A protein surface that mixes exposed hydrocarbon with charged groups poses a double problem: a binder must cover the nonpolar patches while leaving nearby polar groups with partners or with water. Our example is an ANTAR domain-containing protein from Nocardiaceae, faced by a helical minibinder of 84 residues.

Target sequence: MTDNPAAELVTRTTIDRAVGVLIALRGCSPEDAFAELAAHSFRFDVSLVQSARSIVAAARGMDSANGVAGAAMTSAQQDWGSLLADRRDPFGHVA

Starting binder: SIFKKILRKIIKKIEKIIDGPEKIINILMGILAGVTNAIKETGSPKNKKSLKKLRRKIIATLYGLIDLIDDLYKIIAELEDLIN

Predicted structure:
């Protein structure tokens, strides 16, 4: 399931999407976004591609996704879940 | 077919070659984490600028390795199309 060759063909695209999500969430530089993605990968012992897939899946509101290990989904929710929830309801702070 | 068996053998060799860049990526990810932390901790503007330059080079190298792996997987996909 996670080792589908077609899914591996878009590794750079997946990383670029994840970097874009982080830029939007944090308003940070692309380098800071990449470094954050890499830090997630290193800290939770998931591959860079898994880290990238997990934040993209989480940004889509998913609890699980094809090609994303459950551990990577859990760690993405841990690091980014609150930030993503705030983005989905940007006016939640007004009250 | 003998032709298809040769292609499958080539695919396995390329998959083995991919292991090298993946290992280098893992090492560079650890180095990147260390450099990112050093950027946060340094108080010297000169040292921070140098560390950010180093970080940029590490990230560029990581992107290059990722692109190489993607290209190798594209070759595998083309070979698989010939088999299937």
């Amino acid at each position: 399931m996670t080792d589908n060759p077609a899914a591996e063909l878009v590794t750079r695209t997946t990383i670029d999407r994840a970097v874009g999500v982080l830029i939007a969430l944090r308003g940070c530089s692309p380098e800071d976004a990449f470094a954050e993605l890499a830090a997630h990968s290193f800290r939770f012992d998931v591959s860079l591609v898994q880290s990238a897939r997990s934040i993209v899946a989480a940004a889509r509101g998913m609890d699980s996704a094809n090609g994303v290990a459950g551990a990577a989904m859990t760690s993405a929710q841990q690091d980014w879940g609150s930030l993503l929830a705030d983005r989905r309801d940007p006016f939640g702070h007004v009250a | 077919s003998i032709f298809k068996k040769i292609l499958r053998k080539i695919i396995k060799k390329i998959e083995k070659i991919i292991d090298g860049p993946e290992k280098i990526i893992n090492i560079l990810m650890g180095i990147l984490a260390g450099v990112t932390n050093a950027i946060k901790e340094t108080g010297s503007p000169k040292n921070k600028k140098s560390l950010k330059k180093l970080r940029r080079k590490i990230i560029a190298t990581l992107y290059g390795l990722i692109d190489l792996i993607d290209d190798l997987y594209k070759i595998i996909a083309e070979l698989e199309d010939l088999i299937n």

All structures and effects on binding described here are computed, and none is measured.

At the start, the binder's first helix lays Met29 against target Ala38 and Leu48, Leu32 against Phe34, and Ala33 against Phe42. From the second helix, Ile59, Leu62 and Tyr63 also gather around target Phe34, while Ile66 meets Arg12 and Ile15. Binder Arg55 and Asp67 form salt bridges with target Asp32 and Arg12, respectively. Every mutation is made in the binder, and each variant is compared with the template, meaning the best design so far.

Under D70F, predicted binding is severely impaired. Asp70, on the second helix, hydrogen-bonds to target Thr11 and to the backbone of Arg12, whereas phenylalanine only rests against Leu9. A phenyl ring cannot replace those bonds, which suggests that this spot prefers a polar partner.

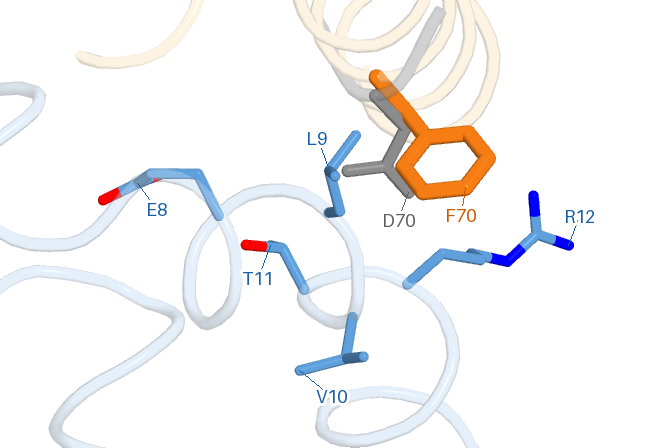
D70F beside target residues Glu8 to Arg12, with the old side chain gray, the new one orange and the target's residues blue. Throughout, dashed lines are the polar contacts of just the one model drawn; only those that persist from model to model count as bonds in the text.

The Y73G variant is predicted to be on par with the template. Tyr73, further along the same helix, leans on target Leu9, and glycine only grazes Ala6 and Leu9. Meanwhile binder Ile66 picks up target Phe34. The ring appears dispensable, or its loss is offset.

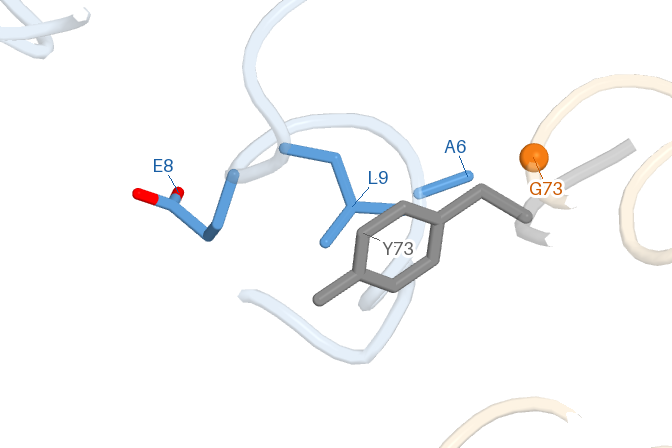
Y73G with target Ala6, Glu8 and Leu9.

Carrying Y63F, the binder forms a weaker modelled interaction than the template does. Tyr63 lies against target Arg12 and Phe34, and phenylalanine keeps both while adding Ile15. The contacts do not explain the loss, though the missing hydroxyl may suit the partly polar surroundings of the arginine.

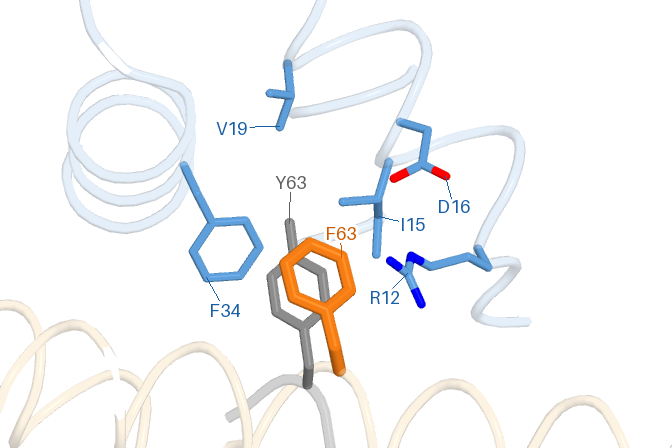
Y63F with target Arg12, Ile15, Asp16, Val19 and Phe34.

The variant combining R55K and K57E is expected to bind less tightly than the template. Lys55 gives up the arginine's salt bridge and merely brushes target Asp32 and Ala35, while position 57 has no stable contact in either form. Binder Asp70 also loses its bond to the target's Arg12 backbone. The broken salt bridge is a plausible cause, but the mutations cannot be judged separately here.

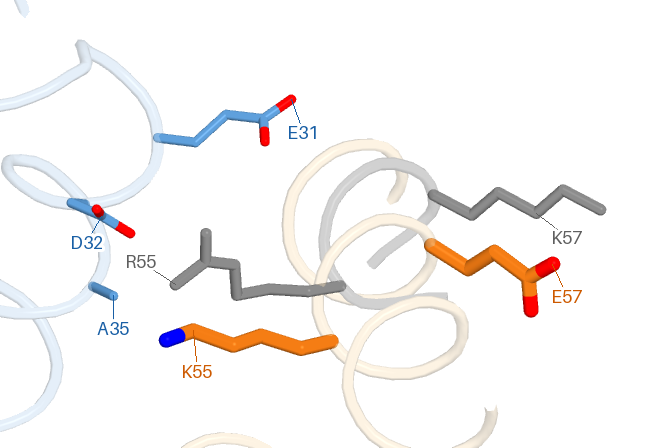
R55K and K57E with target Glu31, Asp32 and Ala35.

Predicted binding is preserved under T36I. Thr36, on the first helix, scarcely reaches target Ala35, and isoleucine settles against it. Covering a little more of a methyl group apparently earns little.

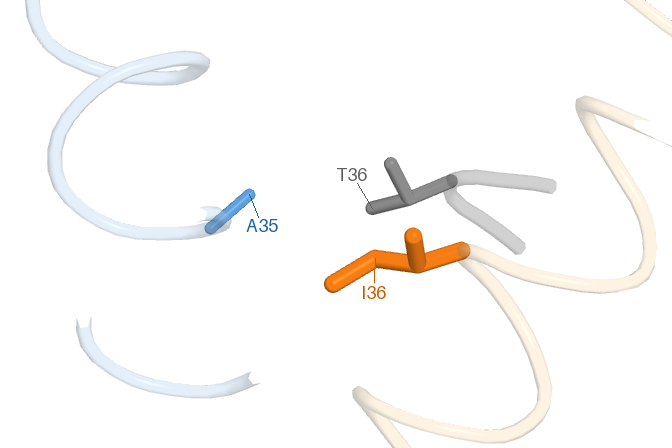
T36I with target Ala35.

With Y63G and I66M together, the prediction is a far looser binder. Tyr63 and Ile66 normally cover target Arg12, Ile15 and Phe34 between them, and the variant cannot be placed on the target with confidence. Glycine removes the ring and favors helix poorly, while methionine trades a branched side chain for a flexible one. Either could contribute.

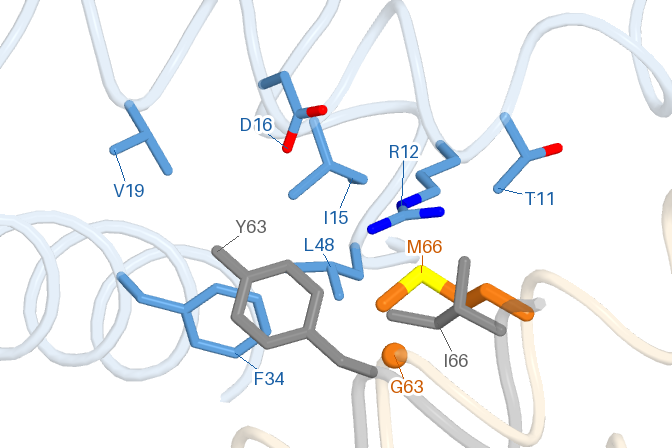
Y63G and I66M with target Thr11, Arg12, Ile15, Asp16, Val19, Phe34 and Leu48.

Carrying R56F and Y73S, the binder makes a weaker computed interaction. Position 56 hardly meets target Glu31 before or after, Ser73 retains only a glancing contact with Leu9, and binder Asp70 loses its bond to the Arg12 backbone. Since glycine is tolerated at 73, losing the tyrosine ring is an unlikely explanation by itself. Removing a positive charge near Glu31 might matter, but is not tested alone.

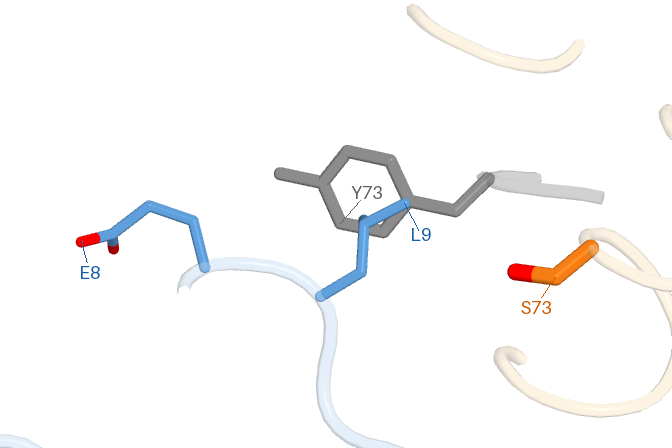
Y73S with target Glu8 and Leu9.

Taken alone, K74V is expected to bind about as tightly as the template. Lys74 just skims target Leu9, and valine makes no lasting contact, so there seems to be little at stake here.

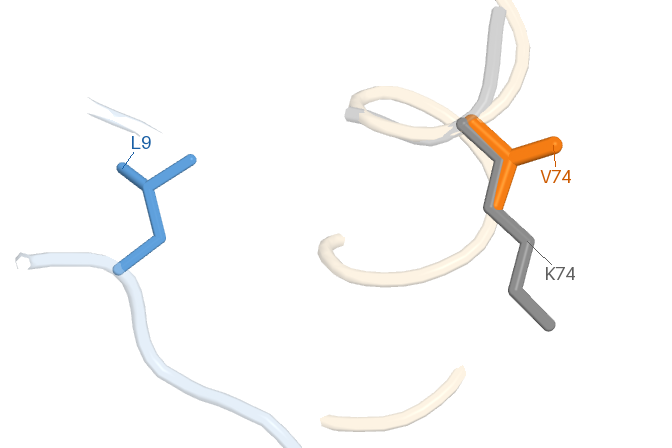
K74V with target Leu9.

Under Y63W and D67Y, modelled binding is greatly impaired. The template meets target Arg12 with both the Tyr63 ring and the Asp67 carboxylate, but the variant has no reliable bound arrangement. Enlarging both side chains while deleting the negative charge may crowd the arginine and leave it unpaired. We cannot apportion the blame.

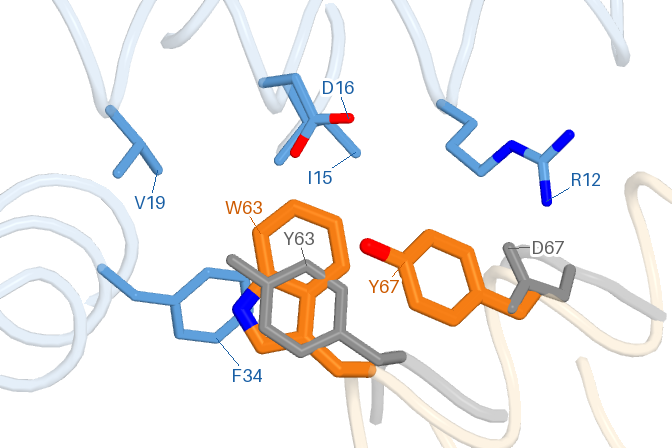
Y63W and D67Y with target Arg12, Ile15, Asp16, Val19 and Phe34.

The D70E variant comes out level with the template in the prediction. Glutamate keeps the packing on target Thr11 and the bond to the Arg12 backbone, but drops the hydrogen bond to Thr11. Elsewhere, binder Arg56 pairs with target Glu31, and Ile66 leaves Arg12. Set beside D70F, this suggests that a carboxylate suits the loop and that its exact reach is negotiable.

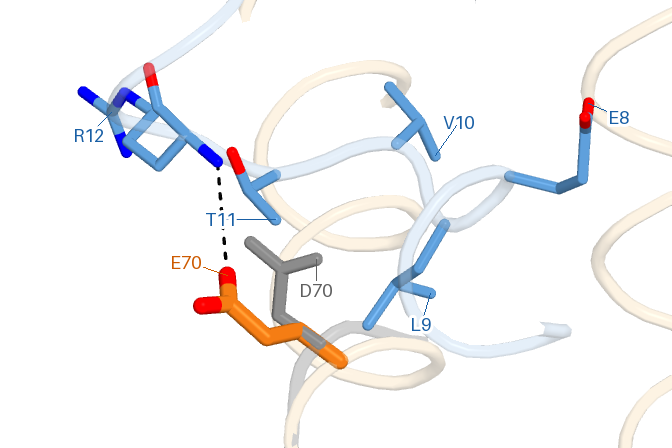
D70E with target residues Glu8 to Arg12.

Carrying A77E, the binder matches the template in computed binding. Neither residue holds a contact with the target, so the added charge presumably sits in water.

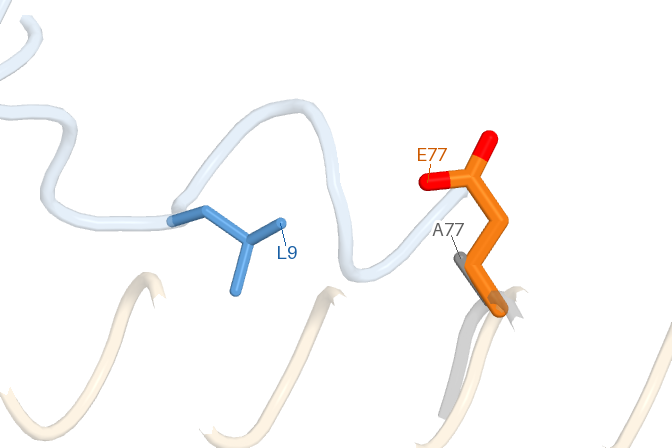
A77E with target Leu9.

The variant with N26K and L62M is predicted to bind more tightly, and it becomes the template. Position 26, on the first helix, has no stable contact before or after in this model, and Met62 lies against target Phe34 as leucine did. Flexible methionine may fit the ring better, and lysine may complement the target's acidic residues, but neither idea is isolated. Notice that binder Asp70 again loses its bond to the Arg12 backbone, so that loss alone need not weaken a design.

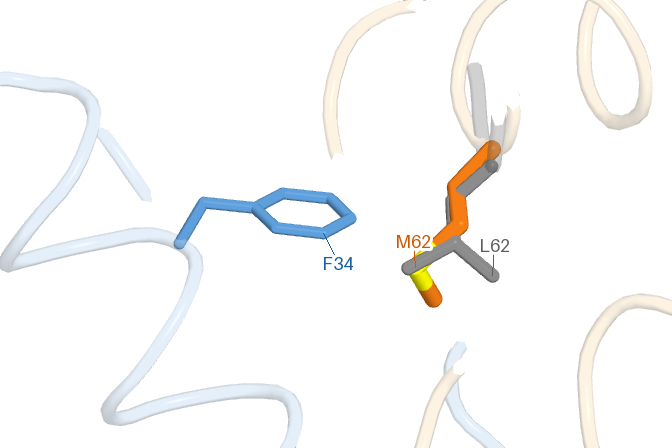
L62M with target Phe34.

Predicted binding is improved under M29A, which is carried forward. Alanine keeps methionine's contact with target Ala38, and new packing appears elsewhere: binder Ile25 on Leu48, Leu32 on Ala35 and Asp70 on Val10. Binder Arg55 stops packing on Glu31. A reasonable inference is that the shorter side chain lets the first helix sit closer, bringing its neighbors into play.

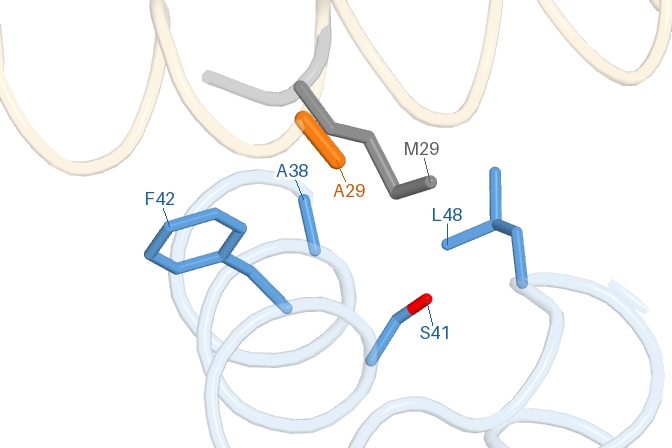
M29A with target Ala38, Ser41, Phe42 and Leu48.

The E80K variant is predicted to be comparable to the template. Position 80, near the end of the second helix, stays clear of the target with either charge. Binder Ile66 gains a contact with target Leu48, without evident benefit.

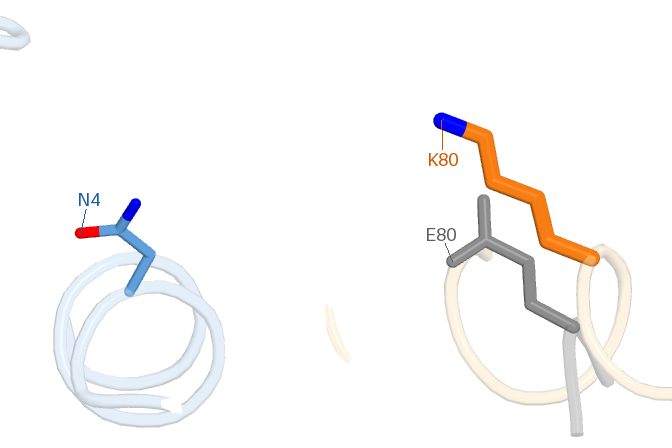
E80K with target Asn4.

Carrying A29P and D67A, the binder forms a weaker predicted interaction. Pro29 touches target Ser41 as well as Ala38, but Ala67 abandons the salt bridge to Arg12. The first helix also loses the packing of Ile25 on target Leu48 and of Leu32 on Ala35, along with a salt bridge that Lys26 makes to Asp45 in the current template. Proline lacks the amide hydrogen a helix needs, so distortion and the missing charge are both credible causes.

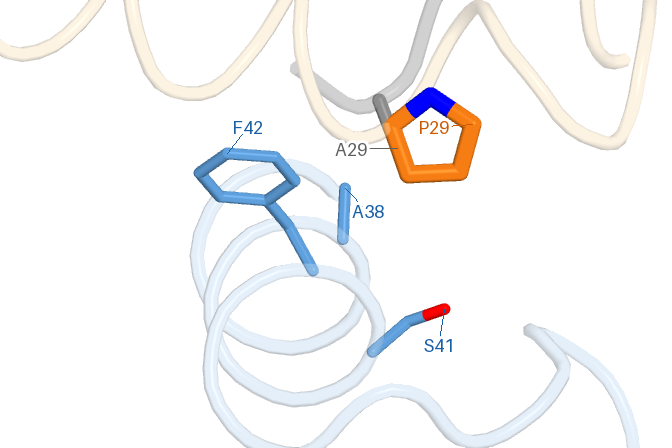
A29P with target Ala38, Ser41 and Phe42.

Tried on the present template, Y73G is expected to bind more tightly, and it is kept. Tyr73 by now only grazes target Thr11, and glycine only grazes Leu9. The larger changes lie elsewhere: binder Ile18 meets Leu9, Ala33 meets Ala39, and Ile66 moves from Thr11 to Val10. Binder Asp70 gives up Val10 and a bond to the Thr11 backbone. Removing a ring that is doing little may let the target's loop settle differently. The same mutation was neutral earlier, so its value depends on the background.

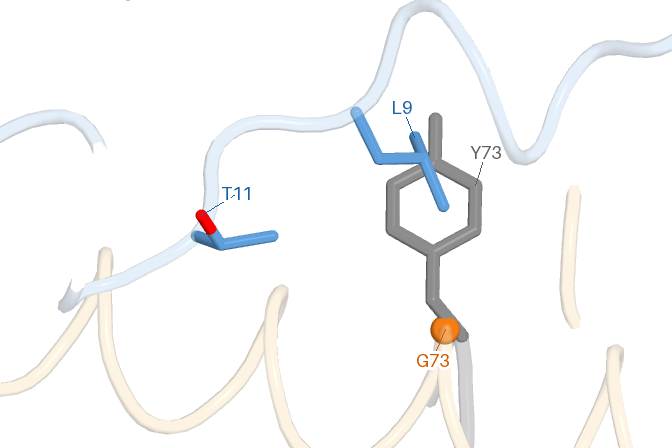
Y73G with target Leu9 and Thr11.

Predicted binding is preserved under R55K alone, and the template keeps its arginine. This time lysine maintains the salt bridge to target Asp32 and also lies against Glu31, so either cation appears to serve. That casts some suspicion on K57E in the earlier pair, although the templates differ.

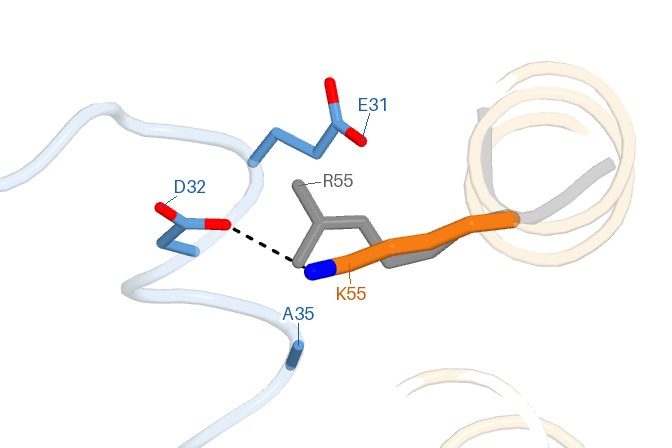
R55K with target Glu31, Asp32 and Ala35.

The best design overall carries N26K, M29A, L62M and Y73G. Its modelled interface is confident, and it is predicted to bind far better than the starting binder.

Final binder: SIFKKILRKIIKKIEKIIDGPEKIIKILAGILAGVTNAIKETGSPKNKKSLKKLRRKIIATMYGLIDLIDDLGKIIAELEDLIN

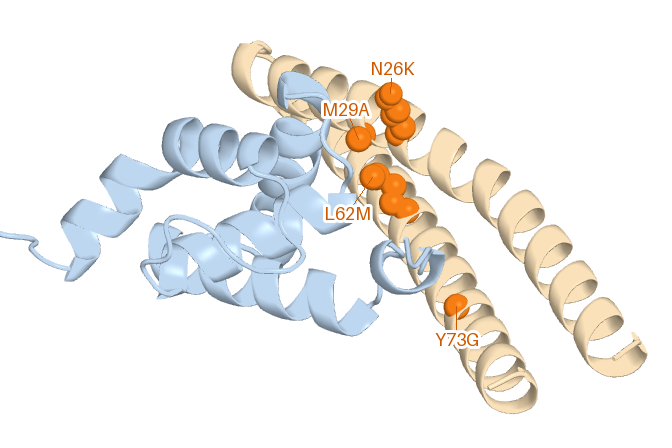
The whole final complex, with the target pale blue, the binder pale orange and the side chains that differ from the start as orange spheres.

For this target, the predictions favor a nonpolar center bordered by matched charges. Binder Leu32, Ile59, Met62, Tyr63 and Ile66 surround target Phe34, with Ile66 also reaching Val10, Arg12, Ile15 and Leu48. Tyrosine is preferred to phenylalanine at 63. Binder Ile18 and Ile69 cover target Leu9, and Ile25 covers Leu48. At the border, the models favor a carboxylate at 70 for the loop at target Thr11 and Arg12, and a cation at 55 for Asp32. They also pair binder Asp67 with Arg12 and Lys26 with Asp45, though neither pairing is tested alone.

Small residues are favored where bulk seems to obstruct: alanine at 29, facing target Ala38, and, in that background, glycine at 73. The substitutions tried at 36, 74, 77 and 80 make little predicted difference. The predictions argue against a phenyl ring at 70 and, on the less direct evidence of paired mutations, against remodelling positions 63, 66 and 67 around target Arg12 or putting proline at 29.